The starting design is a 63-residue, three-helix minibinder set against ribosome-binding factor A from Candidatus Falkowbacteria. Its first helix lies on the target's β-sheet, while its second and third flank a long, acidic target helix.

Target sequence: MASRIAQINEGLKHELANILNKELELRNILVTVSYVYCSDDLKYARVGVSVLPDRLAGTALRALRAKSGLIAKLLQKRTTIRHIPKITWDLDVTEREAGIIEQAIAEEEAEIECLKKD

Starting binder sequence: NPPPYFEEIEELFEELKRDPTVFKLFKRVKRKFAEEGIDLDDEELLHSAPPYFMRFIKRMKNQ

Backbone model:
């Protein structure tokens, strides 16, 4: 059996997916809820989303933040949780985005290594 | 052994203030994203990539 927090995470993930599908009307952008992690005290939640195409990730995140109040209100109506956690939106990066980050790390490490030999 | 994701964000913010090398990496990532057309502001990027930055920080401290 899943823990109480795990059950809450799954329930919130399900309801958020439905809410975003109906309320986040972004043309040519697919936003998917990847995960929900609530804090132990249920005051805060990190919600990870994936965005396709990935170049529009910023556009999607800004739209989510602009609608956070509406989303929280709708989530309250759809759940039995007495207090909805405060949502922070994370980007669940794509393989391309992850590759860009890894390349930047590799370049920085190489630069540092070069300076050490001096 | 679930990761303390809220602690990772706080730790990253402190490292950005404290360590010029971490800040330089952050700016390099942001620039590379912009070159690929991925326009994230600073806060969006910090909330999107903490595990990657924390892995870098860990490797630098182990050197």
């Amino acid at each position: 059996m899943a823990s109480r927090i795990a059950q809450i995470n799954e329930g919130l993930k399900h309801e958020l997916a439905n809410i975003l599908n109906k309320e986040l009307e972004l043309r040519n952008i697919l936003v998917t809820v990847s995960y929900v992690y609530c804090s132990d005290d249920l005051k805060y939640a990190r919600v990870g989303v994936s965005v396709l195409p990935d170049r529009l990730a910023g556009t999607a995140l800004r739209a989510l933040r602009a609608k956070s109040g509406l989303i929280a209100k709708l989530l309250q109506k759809r759940t039995t949780i007495r207090h909805i956690p405060k949502i922070t939106w994370d980007l669940d990066v794509t393989e391309r985005e992850a590759g860009i980050i890894e390349q930047a790390i590799a370049e920085e490490e190489a630069e540092i290594e070069c300076l050490k030999k001096d | 052994n679930p990761p303390p994701y809220f602690e990772e964000i706080e730790e990253l913010f402190e490292e950005l203030k404290r360590d010029p090398t971490v800040f330089k990496l952050f700016k390099r990532v942001k620039r590379k994203f912009a070159e690929e057309g991925i326009d994230l502001d600073d806060e969006e990027l910090l909330h999107s990539a903490p595990p990657y930055f924390m892995r870098f920080i860990k490797r630098m401290k182990n050197q």

All structures and effects on binding described here come from computation, not experiment.

Binder Tyr5, Phe6 and Ile9 gather around target Arg46 on the sheet. Binder Leu25, Phe33, Tyr52 and Phe56 cover the nonpolar face of the target helix, including Ile101 and Ile105, while nearby lysines and arginines pair with its glutamates. Binder Glu44 reaches a basic patch at target Arg62 and Arg65. Each trial modifies the reference, meaning the best design so far, and is compared with it.

Trial 1 puts phenylalanine in place of Tyr5, arginine in place of Lys32 and valine in place of Ala49. Tyr5 rests on target Tyr37 and Arg46, Lys32 meets target Ile100, Ala104 and Glu107, and Ala49 grazes target Ile101. In silico, affinity is on par with the reference, which is retained. Val49 gains packing against target Ile101, but Phe5 leaves target Tyr37 and Arg32 keeps only its salt bridge, so gains and losses may cancel.

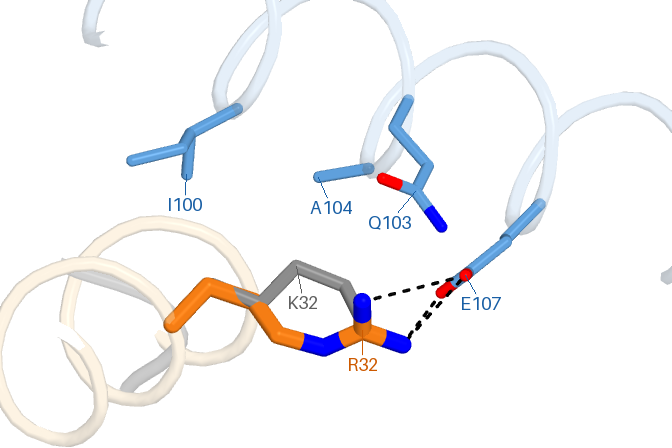
Arginine (orange) in place of Lys32 (gray), with target Ile100, Ala104 and Glu107 (blue). The close-ups each come from a single predicted structure, whose polar contacts are dashed; the discussion ignores those that don't recur across predictions.

Trial 2 puts tryptophan in place of Gly37, histidine in place of Phe56 and serine in place of Arg59. Gly37 skims target Arg55, Phe56 covers target Ile105, Glu108, Glu109 and Ile112, and Arg59 pairs with target Glu109. The set is predicted to underperform the reference by a wide margin. No reliable pose emerges, plausibly because a nonpolar contact and its neighboring salt bridge are disrupted together.

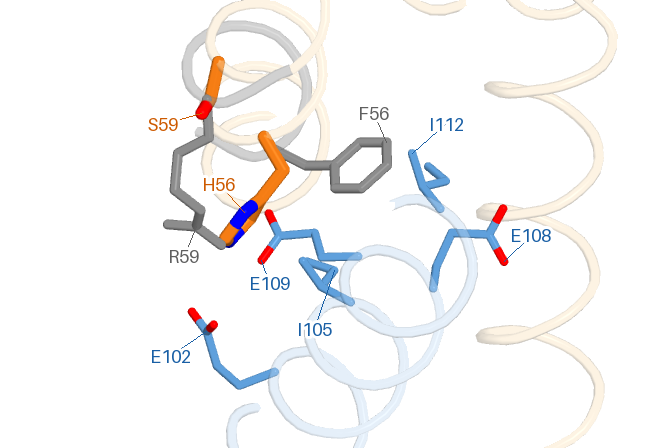
Histidine and serine in place of Phe56 and Arg59, with target Ile105, Glu109 and Ile112.

Trial 3 puts methionine in place of Tyr5 on the sheet, isoleucine in place of Leu25 and tyrosine in place of Ala49. Leu25 lies against target Ala104, Ile105 and Glu108. The variant is expected to bind more weakly than the reference. Met5 trades target Arg46 for Tyr35, Ile25 loses target Ala104, and Tyr49 finds no stable partner. Binder Phe56 also loses contacts, suggesting a looser fit along the helix.

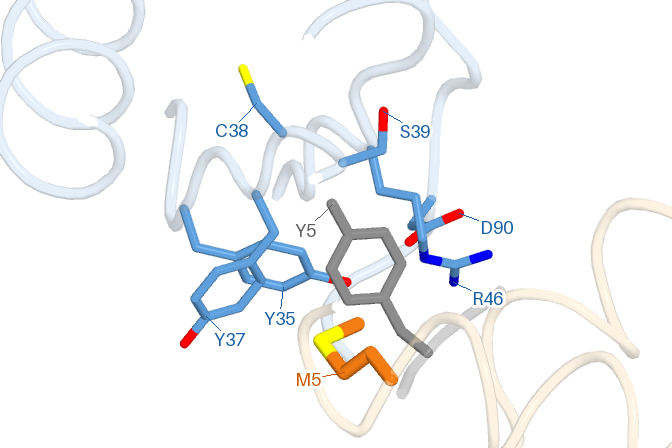
Methionine in place of Tyr5, with target Tyr35, Tyr37 and Arg46.

Trial 4 puts alanine in place of Leu25, beside target Ile105, and tryptophan in place of Tyr52, which contacts target Ala98, Ile101 and Glu102. Computed affinity falls far below the reference. The binder cannot be placed with confidence; shrinking one side of its grip on the helix while enlarging the other may spoil the fit.

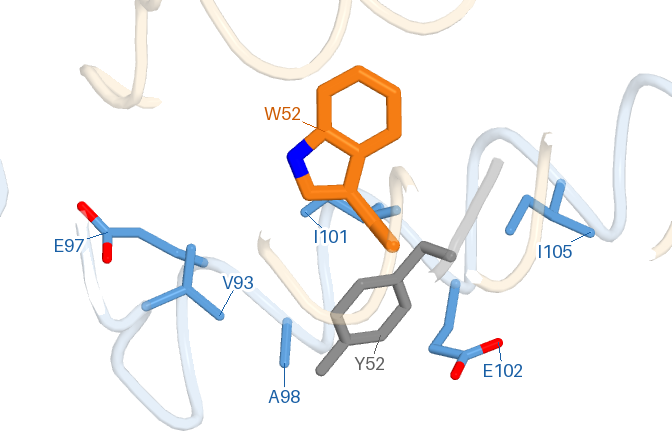
Tryptophan in place of Tyr52, overlaid on the earlier pose, with target Ala98, Ile101 and Glu102.

Trial 5 puts tryptophan in place of His47, tyrosine in place of Arg55 and glutamate in place of Gln63. His47 hydrogen-bonds to target Arg46, Arg55 pairs with target Glu102, and Gln63 brushes target Lys116. This set underperforms the reference in the model. Trp47 lies against target Arg46 and Thr88 without the hydrogen bond, and the other two make no lasting contact, so lost polar interactions are a likely cause.

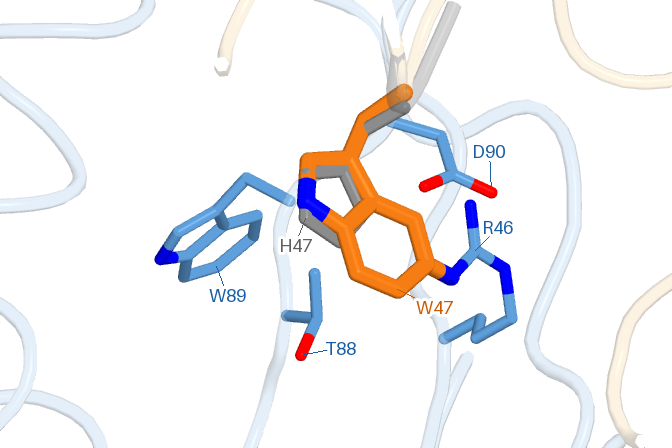
Tryptophan in place of His47, with target Arg46, Thr88 and Asp90.

Trial 6 puts phenylalanine in place of Tyr5 on the sheet and aspartate in place of Glu44, which touches target Leu61, Arg62 and Arg65. The variant is predicted to bind more strongly and becomes the reference. Phe5 keeps target Tyr37 and Arg46, Asp44 keeps both salt bridges, and binder Glu43 gains one to target Arg65. The shorter acid may let its neighbor approach the basic patch, although neither substitution is tested alone.

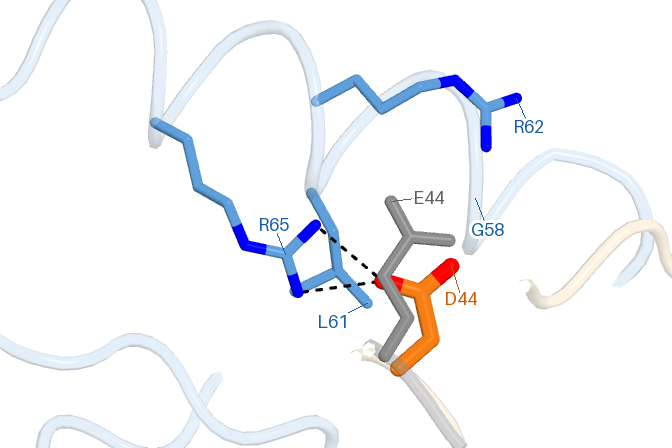
Aspartate in place of Glu44, with target Leu61, Arg62 and Arg65.

Trial 7 puts glutamate in place of both Pro3 and Asp39, and alanine in place of Ser48. In the reference, Pro3 touches target Tyr37, Asp39 pairs with target Arg62, and Ser48 scarcely reaches target Leu91. Computed affinity improves, and all three substitutions are carried forward. Ala48 settles against target Leu91, and binder Pro2, Phe6 and Ile9 gain contacts around the sheet. Better packing may outweigh the lost salt bridge and the approach of Glu3 to like-charged target Asp40.

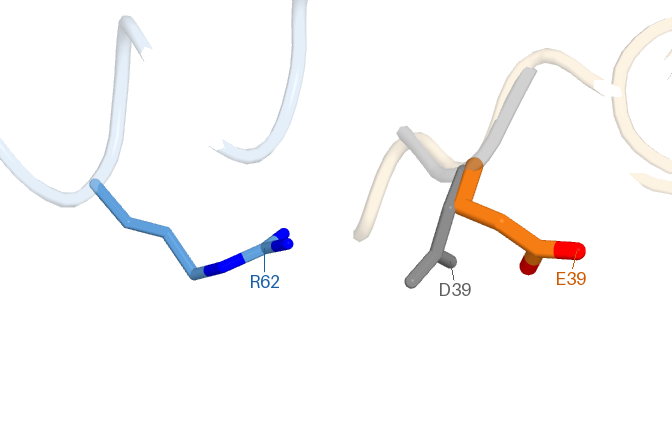
Glutamate in place of Asp39, with target Arg62.

Trial 8 puts tyrosine in place of Phe5 on the sheet, arginine in place of Phe33 and serine in place of Leu40. Phe33 covers target Glu97, Ile100 and Ile101, and Leu40 contacts target Ala57 and Leu91. The set is predicted to underperform the reference severely. No dependable pose results. Since earlier designs accommodate Tyr5, suspicion falls on the two nonpolar contacts made polar.

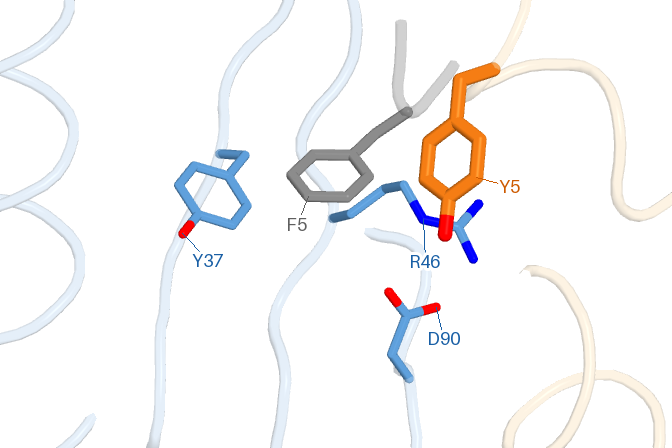
Tyrosine in place of Phe5, with target Tyr37, Arg46 and Asp90.

Trial 9 puts tyrosine in place of Phe6, isoleucine in place of Lys24 and proline in place of Val29. Phe6 nestles among target residues 37–39 and 44–46, Lys24 pairs with target Glu111, and Val29 touches target Ala104. The variant is expected to bind far more weakly than the reference. Its placement is uncertain, but proline may distort the second helix, and isoleucine cannot keep the salt bridge.

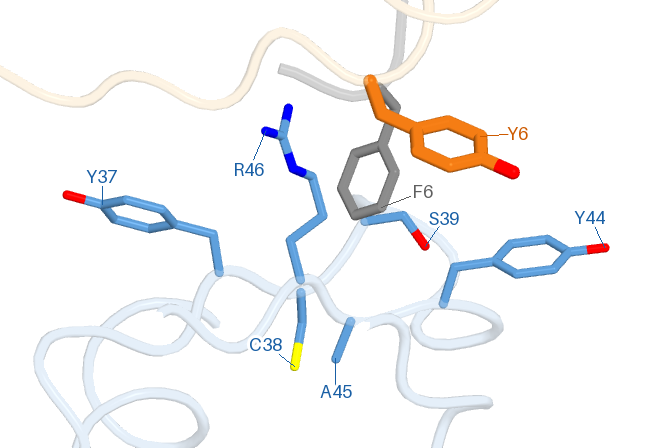
Tyrosine in place of Phe6, overlaid on the earlier pose, with target Tyr37, Tyr44 and Arg46.

Trial 10 puts isoleucine in place of both Phe6 on the sheet and Phe33 on the target helix, and serine in place of Glu39, which grazes target Arg62. In silico, affinity declines sharply from the reference. Ile6 retains only target Arg46 and Ile33 only target Ile100, while Ser39 stays peripheral. The branched side chains apparently cannot cover what the flat rings do.

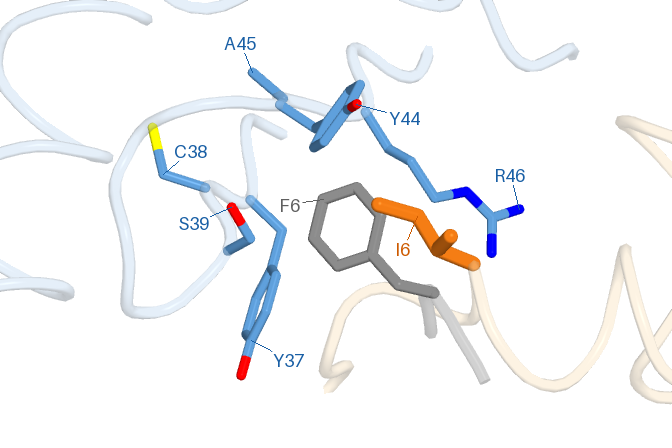
Isoleucine in place of Phe6, with target Tyr37, Tyr44 and Arg46.

Trial 11 puts serine in place of Leu40, which contacts target Ala57 and Leu91, and tyrosine in place of Phe56, which spans target Ile105 to Ile112. The pair underperforms the reference in the model. Ser40 disengages and Tyr56 only skims the helix. Serine is probably too small and polar for its site, and the tyrosine hydroxyl may sit poorly among the isoleucines.

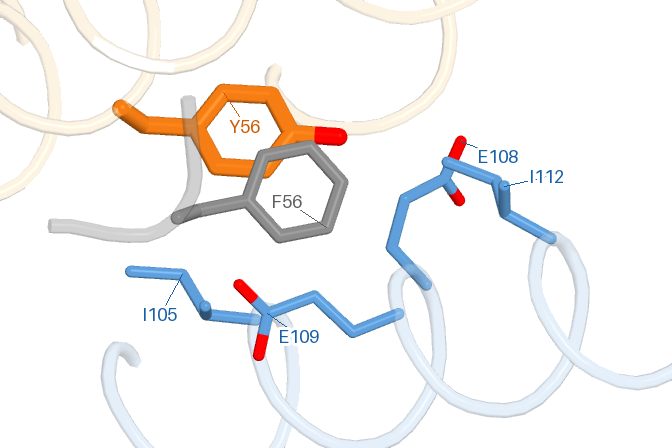
Tyrosine in place of Phe56, with target Ile105, Glu108, Glu109 and Ile112.

Trial 12 puts aspartate in place of Phe6 on the sheet, glycine in place of Lys32 and tryptophan in place of Tyr52. Lys32 pairs with target Glu107, and Tyr52 meets target Val93, Ala98, Ile101 and Glu102. Predicted binding is weaker than for the reference. Trp52 stays packed, exchanging target Glu102 for Ile105, so the cost more likely comes from Asp6 leaving the sheet and Gly32 giving up the salt bridge.

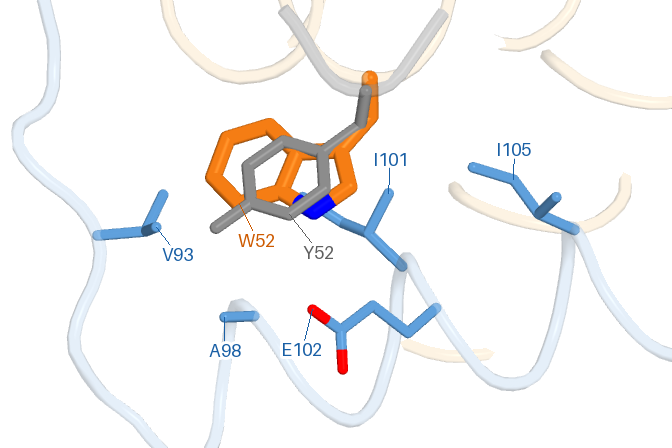
Tryptophan in place of Tyr52, with target Val93, Ala98, Ile101 and Ile105.

Trial 13 puts leucine in place of Ala49, which grazes target Ile101, and arginine in place of Tyr52, which lies against the same residue. Computed affinity drops far below the reference. Leu49 reaches target Ile101, but Arg52 hardly engages, and binder Arg55 loses its salt bridge to target Glu102. Despite the acids nearby, this site seems to suit a ring better than a flexible cation.

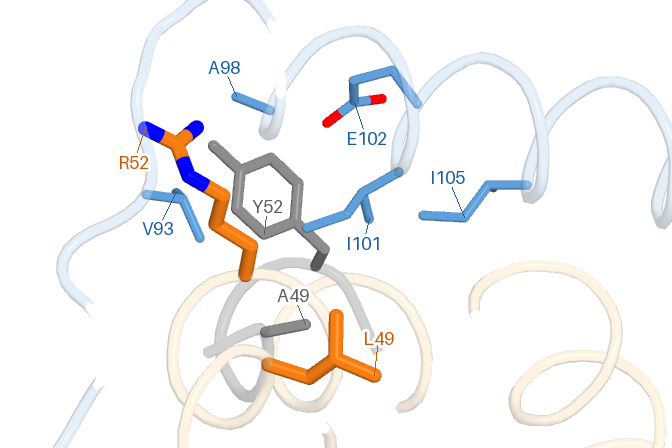
Arginine and leucine in place of Tyr52 and Ala49, with target Ala98, Ile101 and Glu102.

Trial 14 puts methionine in place of Phe6 on the sheet and isoleucine in place of Leu40, beside target Ala57 and Leu91. The pair is predicted to underperform the reference. Met6 holds no persistent contact and Ile40 only brushes target Leu91, suggesting that shape matters here as well as hydrophobicity.

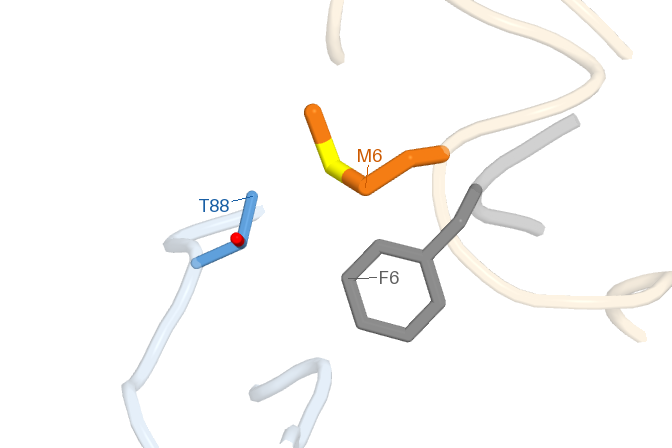
Methionine in place of Phe6, with target Thr88 and the old binder overlaid on the new pose.

Trial 15 puts lysine in place of Glu36, asparagine in place of Gly37 and alanine in place of Tyr52. Glu36 pairs with target Arg96, Gly37 skims target Arg55, and Tyr52 fills the site by target Ala98. The variant is expected to be a weaker binder than the reference. Lys36 now faces a like charge and Ala52 keeps little of the ring's packing, either of which could account for the decline.

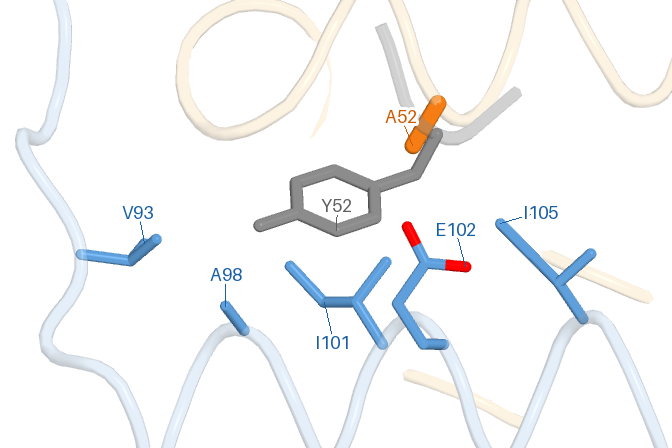
Alanine in place of Tyr52, with target Val93, Ala98, Ile101 and Glu102.

Trial 16 puts lysine in place of His47, which hydrogen-bonds to target Asp90 and the backbone of target Leu91, and phenylalanine in place of Tyr52 on the helix. In silico, affinity declines relative to the reference. Phe52 keeps all its partners except target Val93. Lys47 approaches target Arg46, and binder Phe5 and Phe6 lose contacts, so charge repulsion may be unsettling the sheet interface.

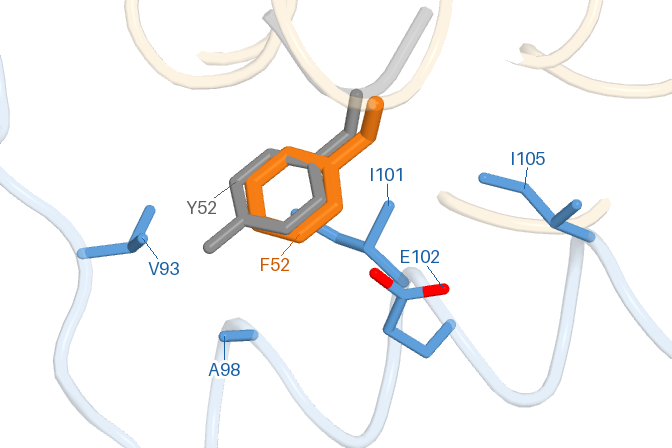
Phenylalanine in place of Tyr52, with target Val93, Ala98, Ile101 and Glu102.

Trial 17 puts tyrosine in place of both Pro2 and Phe6, which share contact with target Tyr37. The pair underperforms the reference in the model. Tyr2 only grazes that residue, and Tyr6 leaves its site for a marginal contact with target Thr88. The site may have no room for a hydroxyl, though losing the proline could also contribute.

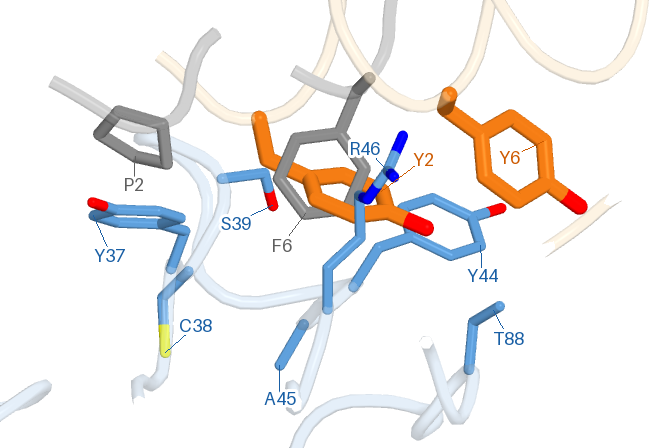
Tyrosines in place of Phe6 and Pro2, with target Tyr37, Tyr44, Arg46 and Thr88.

Trial 18 puts isoleucine in place of Leu25, beside target Ala104, Ile105 and Glu108, and glutamate in place of Phe33, beside target Glu97, Ile100 and Ile101. The variant is predicted to bind much more weakly than the reference. Ile25 keeps its partners, whereas Glu33 retains only target Ile100. An acid on this nonpolar surface, next to a target glutamate, is the likelier cause.

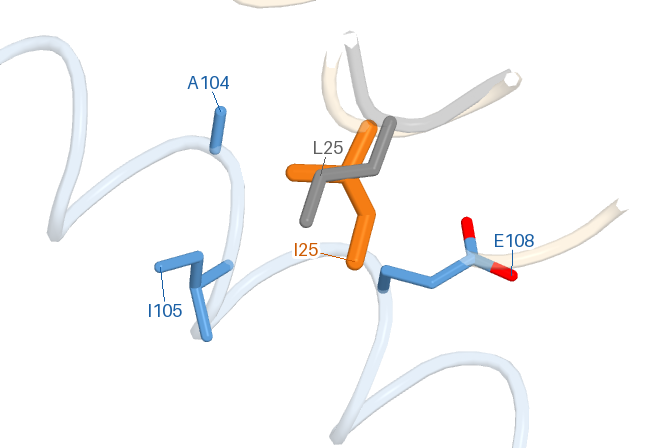
Isoleucine in place of Leu25, with target Ala104, Ile105 and Glu108.

Trial 19 puts tyrosine in place of Leu40, lysine in place of Glu43 and leucine in place of Ala49. Leu40 touches target Ala57 and Leu91, Glu43 pairs with target Arg65, and Ala49 grazes target Ile101. Computed affinity falls steeply from the reference. Tyr40 instead hydrogen-bonds to target Glu97, and Lys43 disengages. The lost packing and salt bridge probably outweigh what Leu49 gains against target Ile101.

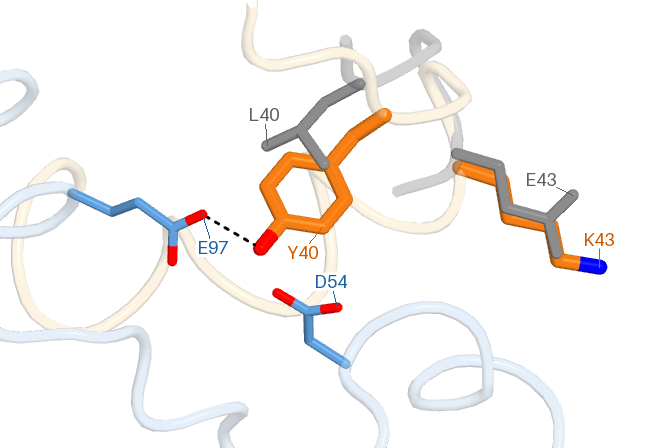
Tyrosine and lysine in place of Leu40 and Glu43, with target Asp54 and Glu97 and the old binder overlaid on the new pose.

The best design overall is that of trial 7, carrying Glu3, Phe5, Glu39, Asp44 and Ala48. It is predicted to bind better than the starting design, and its interface is modelled with confidence.

Final binder sequence: NPEPFFEEIEELFEELKRDPTVFKLFKRVKRKFAEEGIELDDEDLLHAAPPYFMRFIKRMKNQ

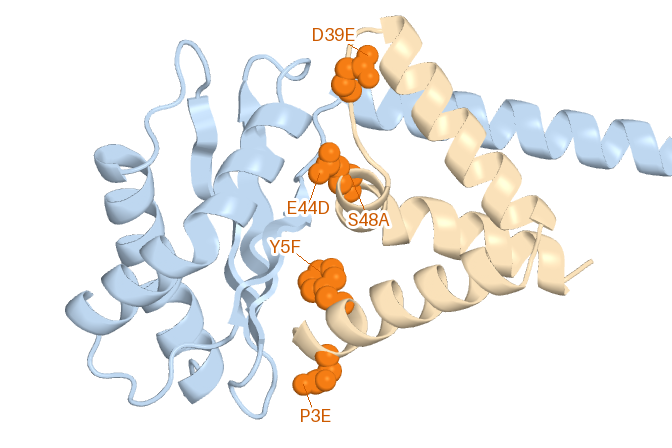
The final complex, with the target pale blue, the binder pale orange and side chains that differ from the start as orange spheres.

Because every trial combines substitutions, the preferences of single positions remain inferences. On the target's sheet, the predictions favor binder Phe5 and especially Phe6, with His47 for hydrogen bonding and Leu40 and Ala48 against target Leu91. Along the target helix, they favor nonpolar coverage by binder Leu25, Phe33, Tyr52 and Phe56, bordered by positive side chains at 24, 28, 32, 55 and 59. Acids suit binder positions 36, 43 and 44, which face target arginines. The predictions disfavor variants that put charged or smaller residues in place of the rings, add hydroxyls to Phe6 or Phe56, reshape Leu40, set lysine opposite a target arginine, or place proline within the second helix.